Biochemist: Which surface of the target does this minibinder cover?

Structural biologist: The exposed edge of a strand, plus nearby loops and the start of a helix, on an acyl-CoA thioester hydrolase from Rhodospirillales. The binder lays its third strand along that edge and its first helix alongside. Structures and outcomes here are all computed, not measured, with binding changes reflecting how a prediction model rates each variant's interface.

Biochemist: The target sequence is: MTDKHMQMGHMKEGVHHFPVRVYYEDTDAQGIVYHANYLRYAERARTEFLRLIGVPHQDLVVQHDAGFSVRQLTIHYAAPARIDDALVVQTVLQSARGAVMALRQTIHHCAASLASCPPLVAIDLTLACLNQHGRPTRLPRVLLDALDHSHARP

The starting binder, our first parent, is: GMTIELEKLSDNKFRLRMRLSSEQFRKLQDKLQDIVFFPVAKNPDVSISLSFQYVEDDKVIVEITVTADGDPKKAKEVALEIVEQILKLS

This is the structural model for those sequences.
């Protein structure tokens, strides 16, 4: 496993794990992560998940005319992350059907490796697959096949 | 102005619901750190959920749910503080 694969995170039992370190630039004057940055961490995790399973986001856009837009999102904030925290973003595919993917992403302290540790932040979202004209388009076969081969589909 | 529907879901859980223009939603997003997420940091037994869904006519349905797992009165108190701060944005 090279340094490049460490940047993409890893798959374990159908769950993608992506490490994140909280930097000063991520935090407000109180040392608490800005709410928007949790969404940015989650977006980076999704990008690296696709790269890891062999269908980088740019390939889907360029080669398959398949971009993604957030259609609906619910984010639950249970506890703040703070400067210098080591976090893991976990991503689970809930469904991938038609023109829509549903995902659950949770953010944890890295030291909280046990199942009994609740996440700091939990996100449920749906992504609409759109073509260059902004119209719904079916999820590409190459993506569905990659999700199956990685055991990400439930 | 901005209309906020406040609903008691249980003794320890309250929900705010709004139908916003995209412009109103961006304005809310700019202030979420101070209005919504700072109370979570100050109240360890309070959690907050934010939902948004884009709908017709350039509108966004926004829901904010406050849950207090400690003193249940905190849920109403925090929810009312959030309502007050959101109304100042209009």
């Amino acid at each position: 496993m090279t340094d490049k694969h460490m940047q993409m995170g890893h798959m374990k039992e159908g769950v993608h794990h992506f490490p994140v370190r909280v930097y000063y630039e991520d935090t407000d004057a109180q040392g608490i992560v800005y709410h928007a940055n949790y969404l940015r961490y989650a977006e980076r995790a999704r990008t690296e998940f696709l790269r890891l399973i062999g269908v980088p986001h740019q390939d889907l856009v360029v080669q398959h005319d398949a971009g993604f837009s957030v259609r609906q999102l619910t984010i639950h904030y249970a506890a703040p992350a703070r400067i210098d925290d080591a976090l893991v973003v976990q991503t689970v595919l809930q469904s991938a059907r038609g023109a829509v993917m549903a995902l659950r992403q949770t953010i944890h302290h890295c030291a909280a490796s046990l199942a009994s540790c609740p996440p700091l932040v939990a996100i449920d979202l749906t992504l609409a697959c759109l073509n260059q004209h902004g119209r719904p388009t079916r999820l590409p076969r190459v993506l569905l096949d990659a999700l199956d081969h990685s055991h990400a589909r439930p | 102005g901005m209309t906020i529907e406040l609903e008691k879901l249980s003794d320890n859980k309250f929900r705010l619901r709004m139908r916003l223009s995209s412009e109103q939603f961006r304005k809310l997003q700019d202030k979420l750190q101070d209005i919504v997420f700072f109370p979570v940091a100050k109240n360890p037994d309070v959690s907050i959920s934010l939902s948004f869904q884009y709908v017709e006519d350039d509108k966004v349905i926004v829901e904010i749910t406050v849950t207090a797992d400690g003193d249940p009165k905190k849920a109403k108190e925090v929810a009312l503080e959030i309502v007050e701060q959101i109304l100042k944005l209009s």

What does F52→L do in the binder's strand?

Structural biologist: Predicted binding is unchanged. The phenylalanine rests against the target's V70 and L73. Leucine gives up that packing but keeps the backbone hydrogen bonding to L73, suggesting that the ring is dispensable. The parent stays.

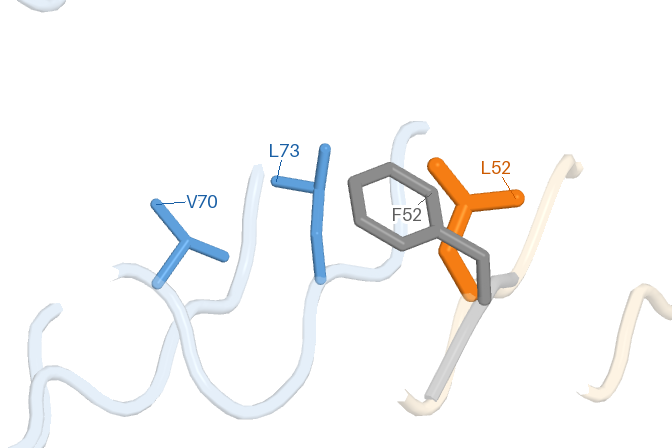
F52→L near target V70 and L73, with the old side chain gray, the new one orange and target residues blue. Only one of the repeated predictions is pictured each time, with dashes for its possible hydrogen bonds; the discussion ignores those that don't recur across predictions.

Biochemist: And S49→Y, on the same strand?

Structural biologist: That mutant ranks lower. Serine both touches and hydrogen-bonds to the target's H76, whereas tyrosine only touches it. The binder's S47 picks up a bond to H76, but its S51 loses one to target T74. The large ring may crowd the paired strands.

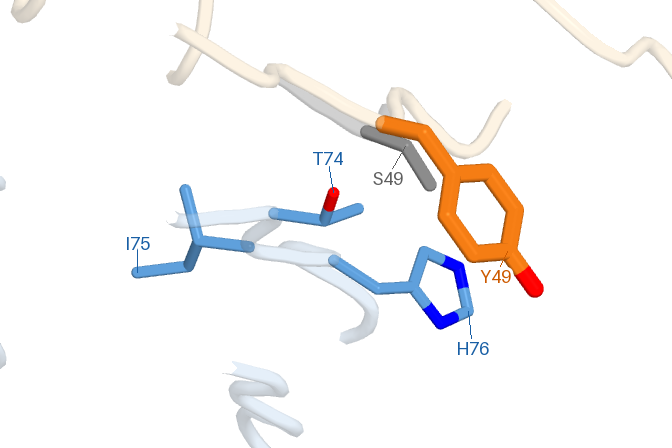
S49→Y beside target T74, I75 and H76.

Biochemist: What about S49→H?

Structural biologist: It ranks far worse. Histidine can form hydrogen bonds, yet it makes none with target H76, and the neighboring bonds shift as they do with tyrosine. A ring seems a poor replacement for this small hydroxyl, though the contacts don't explain why histidine costs more.

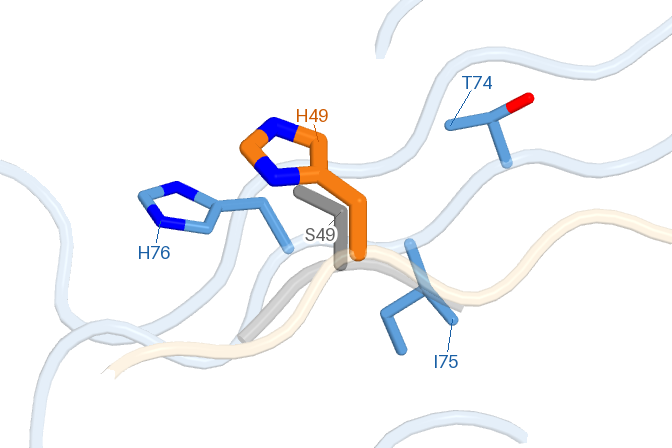
S49→H with target T74, I75 and H76.

Biochemist: In the binder's helix, how does L32→M + F37→Y fare?

Structural biologist: The pair is predicted to be harmless, and the parent stands. Methionine leans on target H35 as leucine does. Tyrosine keeps the phenylalanine's contacts with target H35 and Y77, reaches I32 and P80, and hydrogen-bonds to Y38. Meanwhile, binder Q29 loses its bond to H35. The swaps' separate effects can't be read from this mutant.

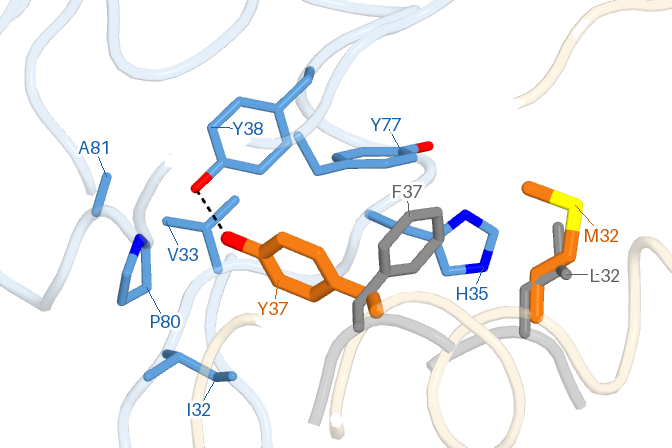
L32→M + F37→Y among target I32, H35, Y38, Y77 and P80.

Biochemist: Back on the strand, what comes of I48→A?

Structural biologist: Predicted binding is improved, making this the new parent. Alanine preserves the backbone pairing with target Y77 and adds a backbone hydrogen bond to H76. The helix contacts also rearrange around target H35, with binder D30, Q33 and D34 engaging it as Q29 and L32 let go. Removing the branched side chain may let both strand and helix settle more comfortably.

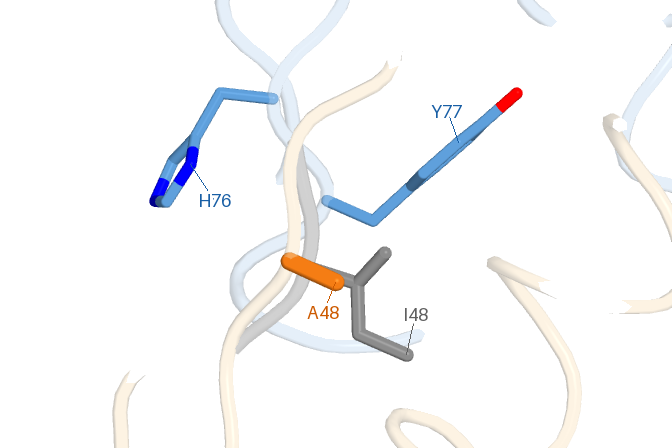
I48→A opposite target H76 and Y77.

Biochemist: How does S49→A + L50→F compare with that parent?

Structural biologist: It ranks worse. Alanine has no hydroxyl to bond with target H76. Phenylalanine adds packing against target I75, but binder D30 and D34 lose contacts with H35. Either swap could be responsible.

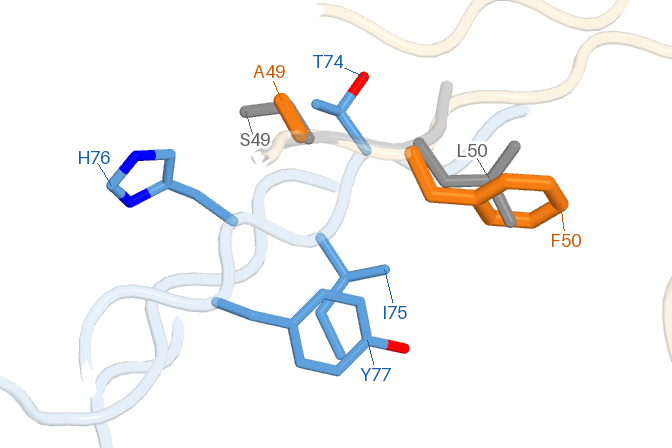
S49→A + L50→F along target T74 to Y77.

Biochemist: What happens with A41→F + S51→G?

Structural biologist: This is expected to be a much weaker binder. In the helix, alanine only grazes target P80, while phenylalanine presses against A79 and P80, and binder F37 loses its own contact with that proline. In the strand, glycine forfeits the serine's hydrogen bond and packing with target T74. Crowding at the loop and a floppier strand are both plausible causes.

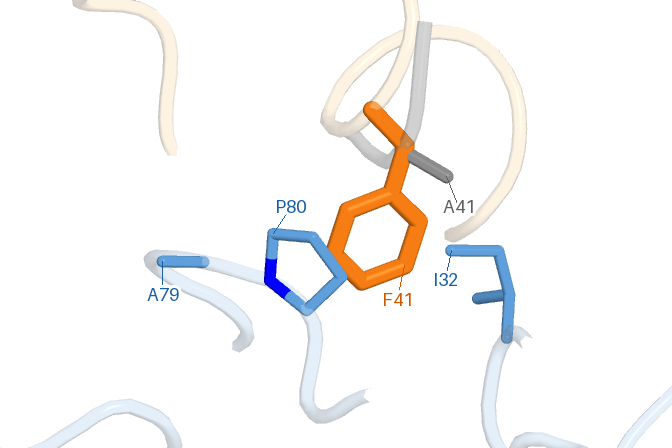
A41→F near target I32, A79 and P80.

Biochemist: And Y54→M, at the far end of the paired strand?

Structural biologist: Predicted binding is reduced. Methionine retains both the backbone bonding and the side-chain contact with target R71, although binder F52 slips off target V70. The contacts say little more, but a flat aromatic ring may suit the arginine better than a flexible chain does.

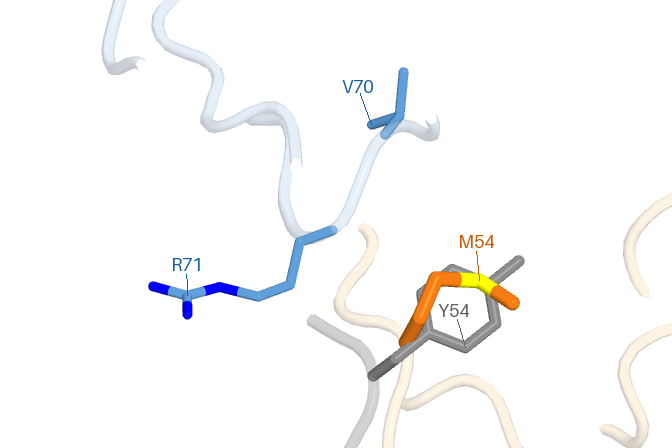
Y54→M next to target V70 and R71.

Biochemist: What does V40→L do in the helix?

Structural biologist: The swap is predicted to be harmful. Valine nestles against target Y77 and A78, whereas the longer leucine only brushes Y77. Binder F37 also loses target Y38, and D30 and D34 lose contacts with H35. This spot appears to fit a compact side chain, with extra length disturbing the helix.

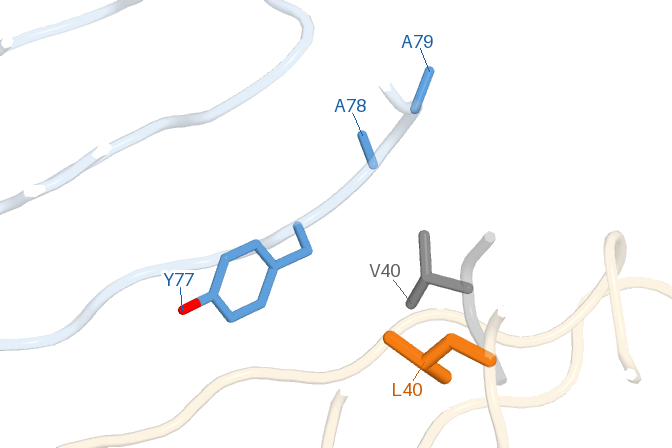
V40→L beside target Y77, A78 and A79.

Biochemist: How about L50→N?

Structural biologist: That one ranks lower. Backbone pairing with target I75 survives, but binder D30 and D34 lose contacts with H35. An amide may be poorly suited to lying opposite a hydrophobic isoleucine, though the leucine makes no steady side-chain contact there in this parent.

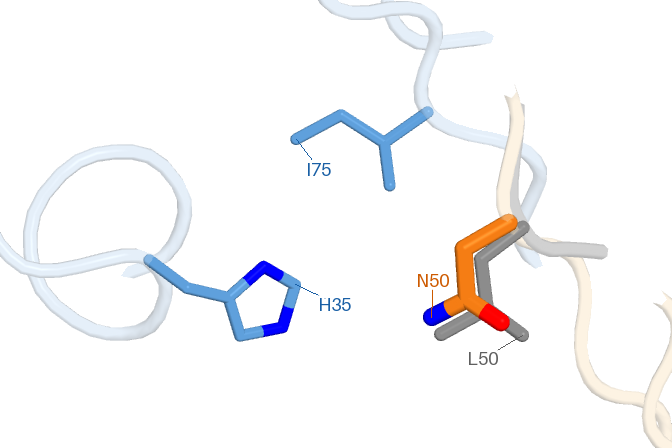
L50→N with target H35 and I75.

Biochemist: What is the outcome for D34→N + F37→L?

Structural biologist: A weaker binder is expected. Aspartate hydrogen-bonds to target H35, while asparagine hardly reaches it. Leucine holds target H35 and Y77 and meets Y34, but loses the ring's contacts with I32, Y38 and P80. It probably underfills that hydrophobic patch, although the two swaps aren't separated.

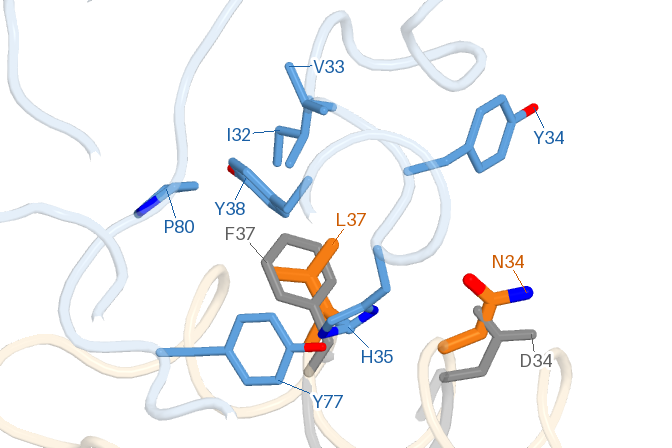
D34→N + F37→L among target I32, Y34, H35, Y38, Y77 and P80.

Biochemist: And V46→A, early in the binder's strand?

Structural biologist: It ranks worse. Both residues merely skim target A78, so direct contact doesn't explain it. Binder V40 loses target A78, and S51 loses its bond to T74, hinting that the valine supports the binder's own shape.

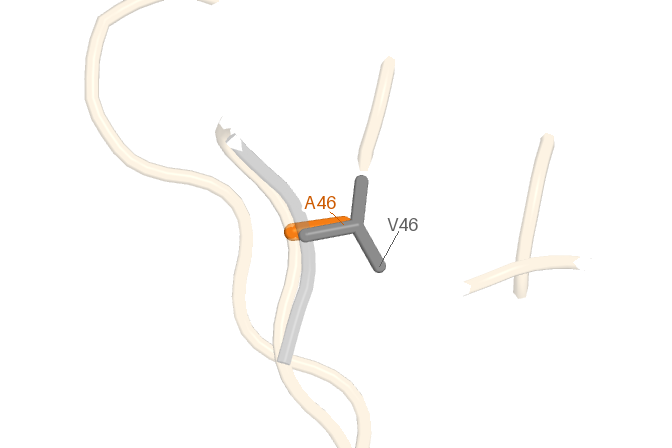
V46→A in the binder's third strand.

Biochemist: Next door, what does S47→W give?

Structural biologist: Predicted binding is sharply reduced. Serine sits lightly by target H76, Y77 and A78, and tryptophan gains no firm contact for all its size. Binder F37, V40 and S51 each lose an interaction, so the bulk may disturb how the whole binder is seated.

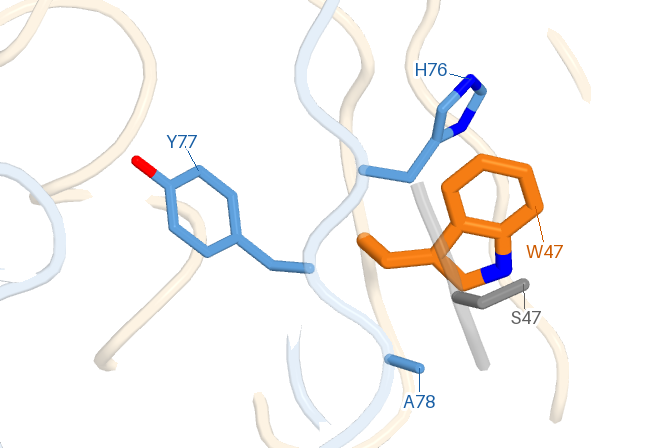
S47→W near target H76, Y77 and A78.

Biochemist: What about D30→Q + F37→L?

Structural biologist: This mutant ranks lower. The aspartate's backbone bonds to target H35, while glutamine has no lasting contact with the target. Leucine again misses target I32, Y38 and P80. Both mutants carrying it fall behind, consistent with a need for a ring here, but each includes a second swap.

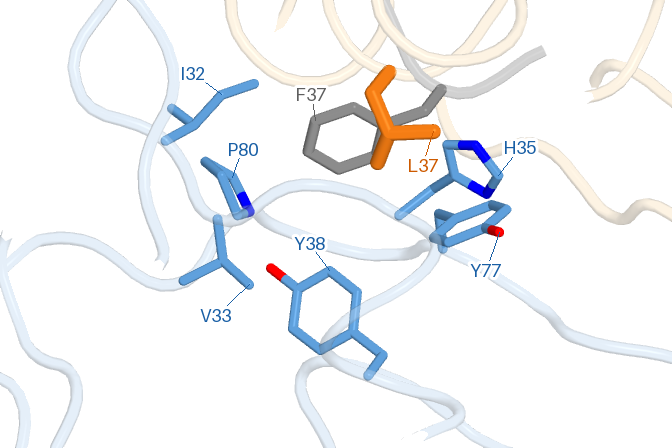
F37→L among target I32, H35, Y38, Y77 and P80.

Biochemist: How does A48→L + S49→T turn out?

Structural biologist: Together they are predicted to be harmful. Leucine keeps the backbone bonds and adds contact with target Y77, while threonine retains the hydrogen bond to H76 but loses the packing. Binder D30 and D34 lose contacts with target H35. Restoring bulk at 48 may undo the alanine's benefit, though threonine could share the blame.

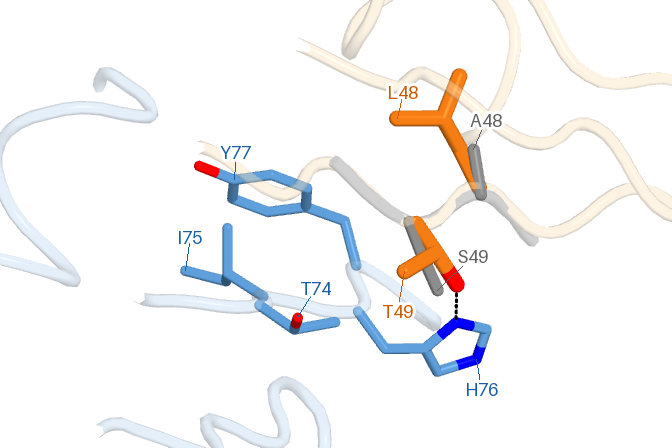
A48→L + S49→T along target T74 to Y77.

Biochemist: And F37→Y on its own?

Structural biologist: It ranks higher and becomes the parent. The ring keeps its contacts with target I32, H35, Y38, Y77 and P80, and now reaches V33. Its hydroxyl hydrogen-bonds to target Y38 and the backbone of V33, which likely anchors it in the patch. The earlier tyrosine mutant had both M32 and I48 in the binder, so either might account for the lack of gain there.

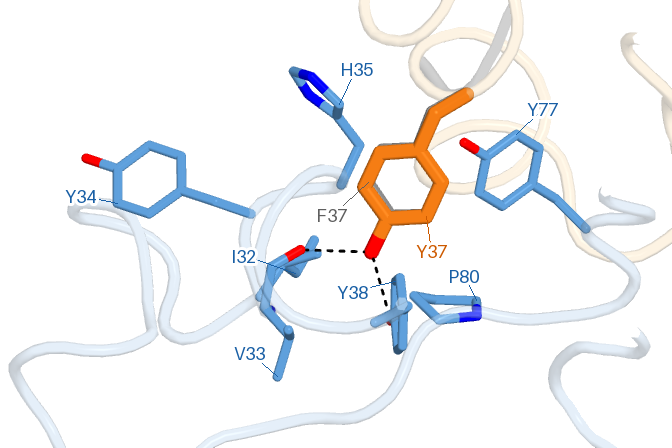
F37→Y surrounded by target I32, V33, H35, Y38, Y77 and P80.

Biochemist: What does S51→A do to this parent?

Structural biologist: Predicted binding stays about level, so serine is kept. Alanine still touches target T74 without hydrogen-bonding to it. That bond therefore seems expendable, and its loss alone is unlikely to explain the earlier setbacks.

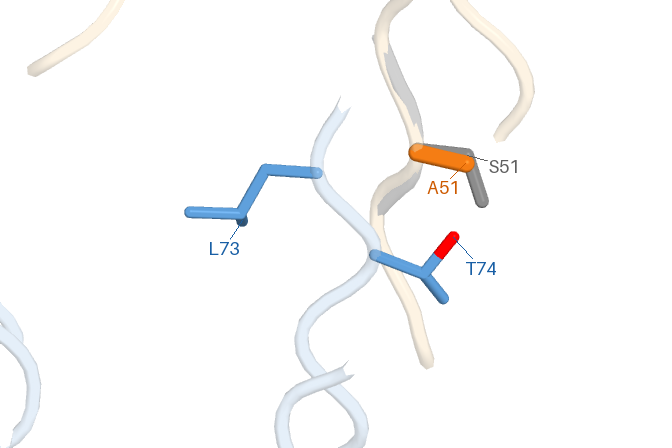
S51→A opposite target L73 and T74.

Biochemist: How does Q33→L + D34→K fare?

Structural biologist: It is expected to be a stronger binder, and both swaps are carried forward. Leucine takes over from glutamine against target H35. Lysine gives up the aspartate's hydrogen bond but still lies against that histidine, and binder D30 gains packing there too. More nonpolar surface around the ring may help, though neither swap can be credited separately.

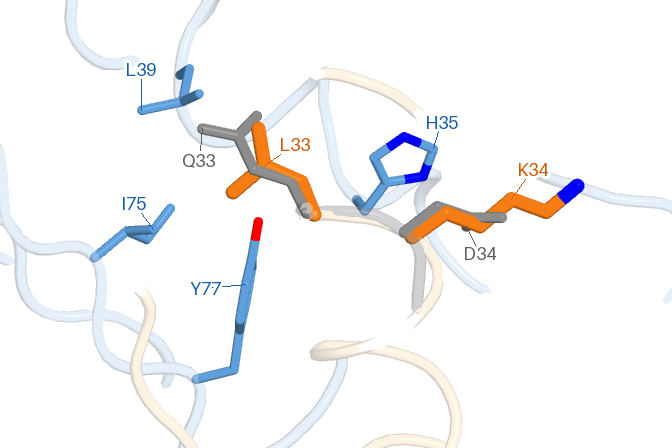
Q33→L + D34→K near target H35, L39, I75 and Y77.

Biochemist: Which design is best overall?

Structural biologist: That last parent, carrying Q33→L + D34→K + F37→Y + I48→A. It ranks far better than the starting binder, and its interface is predicted with confidence.

Its sequence is: GMTIELEKLSDNKFRLRMRLSSEQFRKLQDKLLKIVYFPVAKNPDVSASLSFQYVEDDKVIVEITVTADGDPKKAKEVALEIVEQILKLS

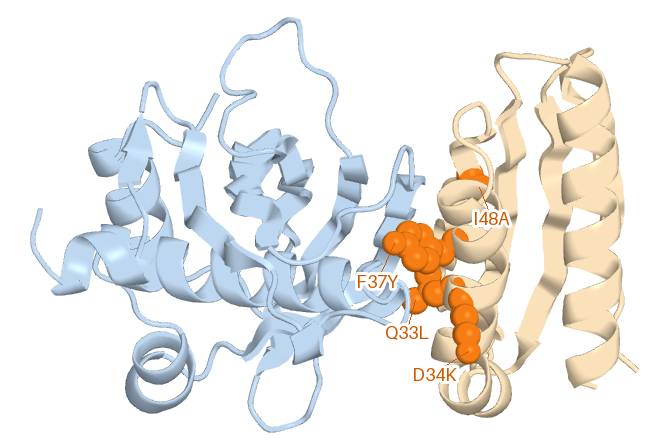
The final complex, with the target pale blue, the binder pale orange and the side chains that differ from the start as orange spheres.

Biochemist: So what does this target want from a binder?

Structural biologist: The predictions favor a strand whose backbone pairs with target R71, L73, I75 and Y77, through binder positions 54, 52, 50 and 48. Along it, they prefer tyrosine at 54, leucine at 50, serine at 49 facing target H76, and alanine at 48. Position 52 tolerates leucine, and 51 tolerates alanine.

In the binder's helix, they favor tyrosine at 37, filling the patch around target I32, Y38, Y77 and P80 while making hydrogen bonds. A compact valine suits 40, and D30, L33 and K34 together flank target H35.

They argue against rings at binder positions 47 and 49, leucine at 40, asparagine at 50, methionine at 54 and trimming V46. Extra contact from a bigger side chain is no guarantee of better predicted binding, so it should be added only where the strand and helix can both stay seated.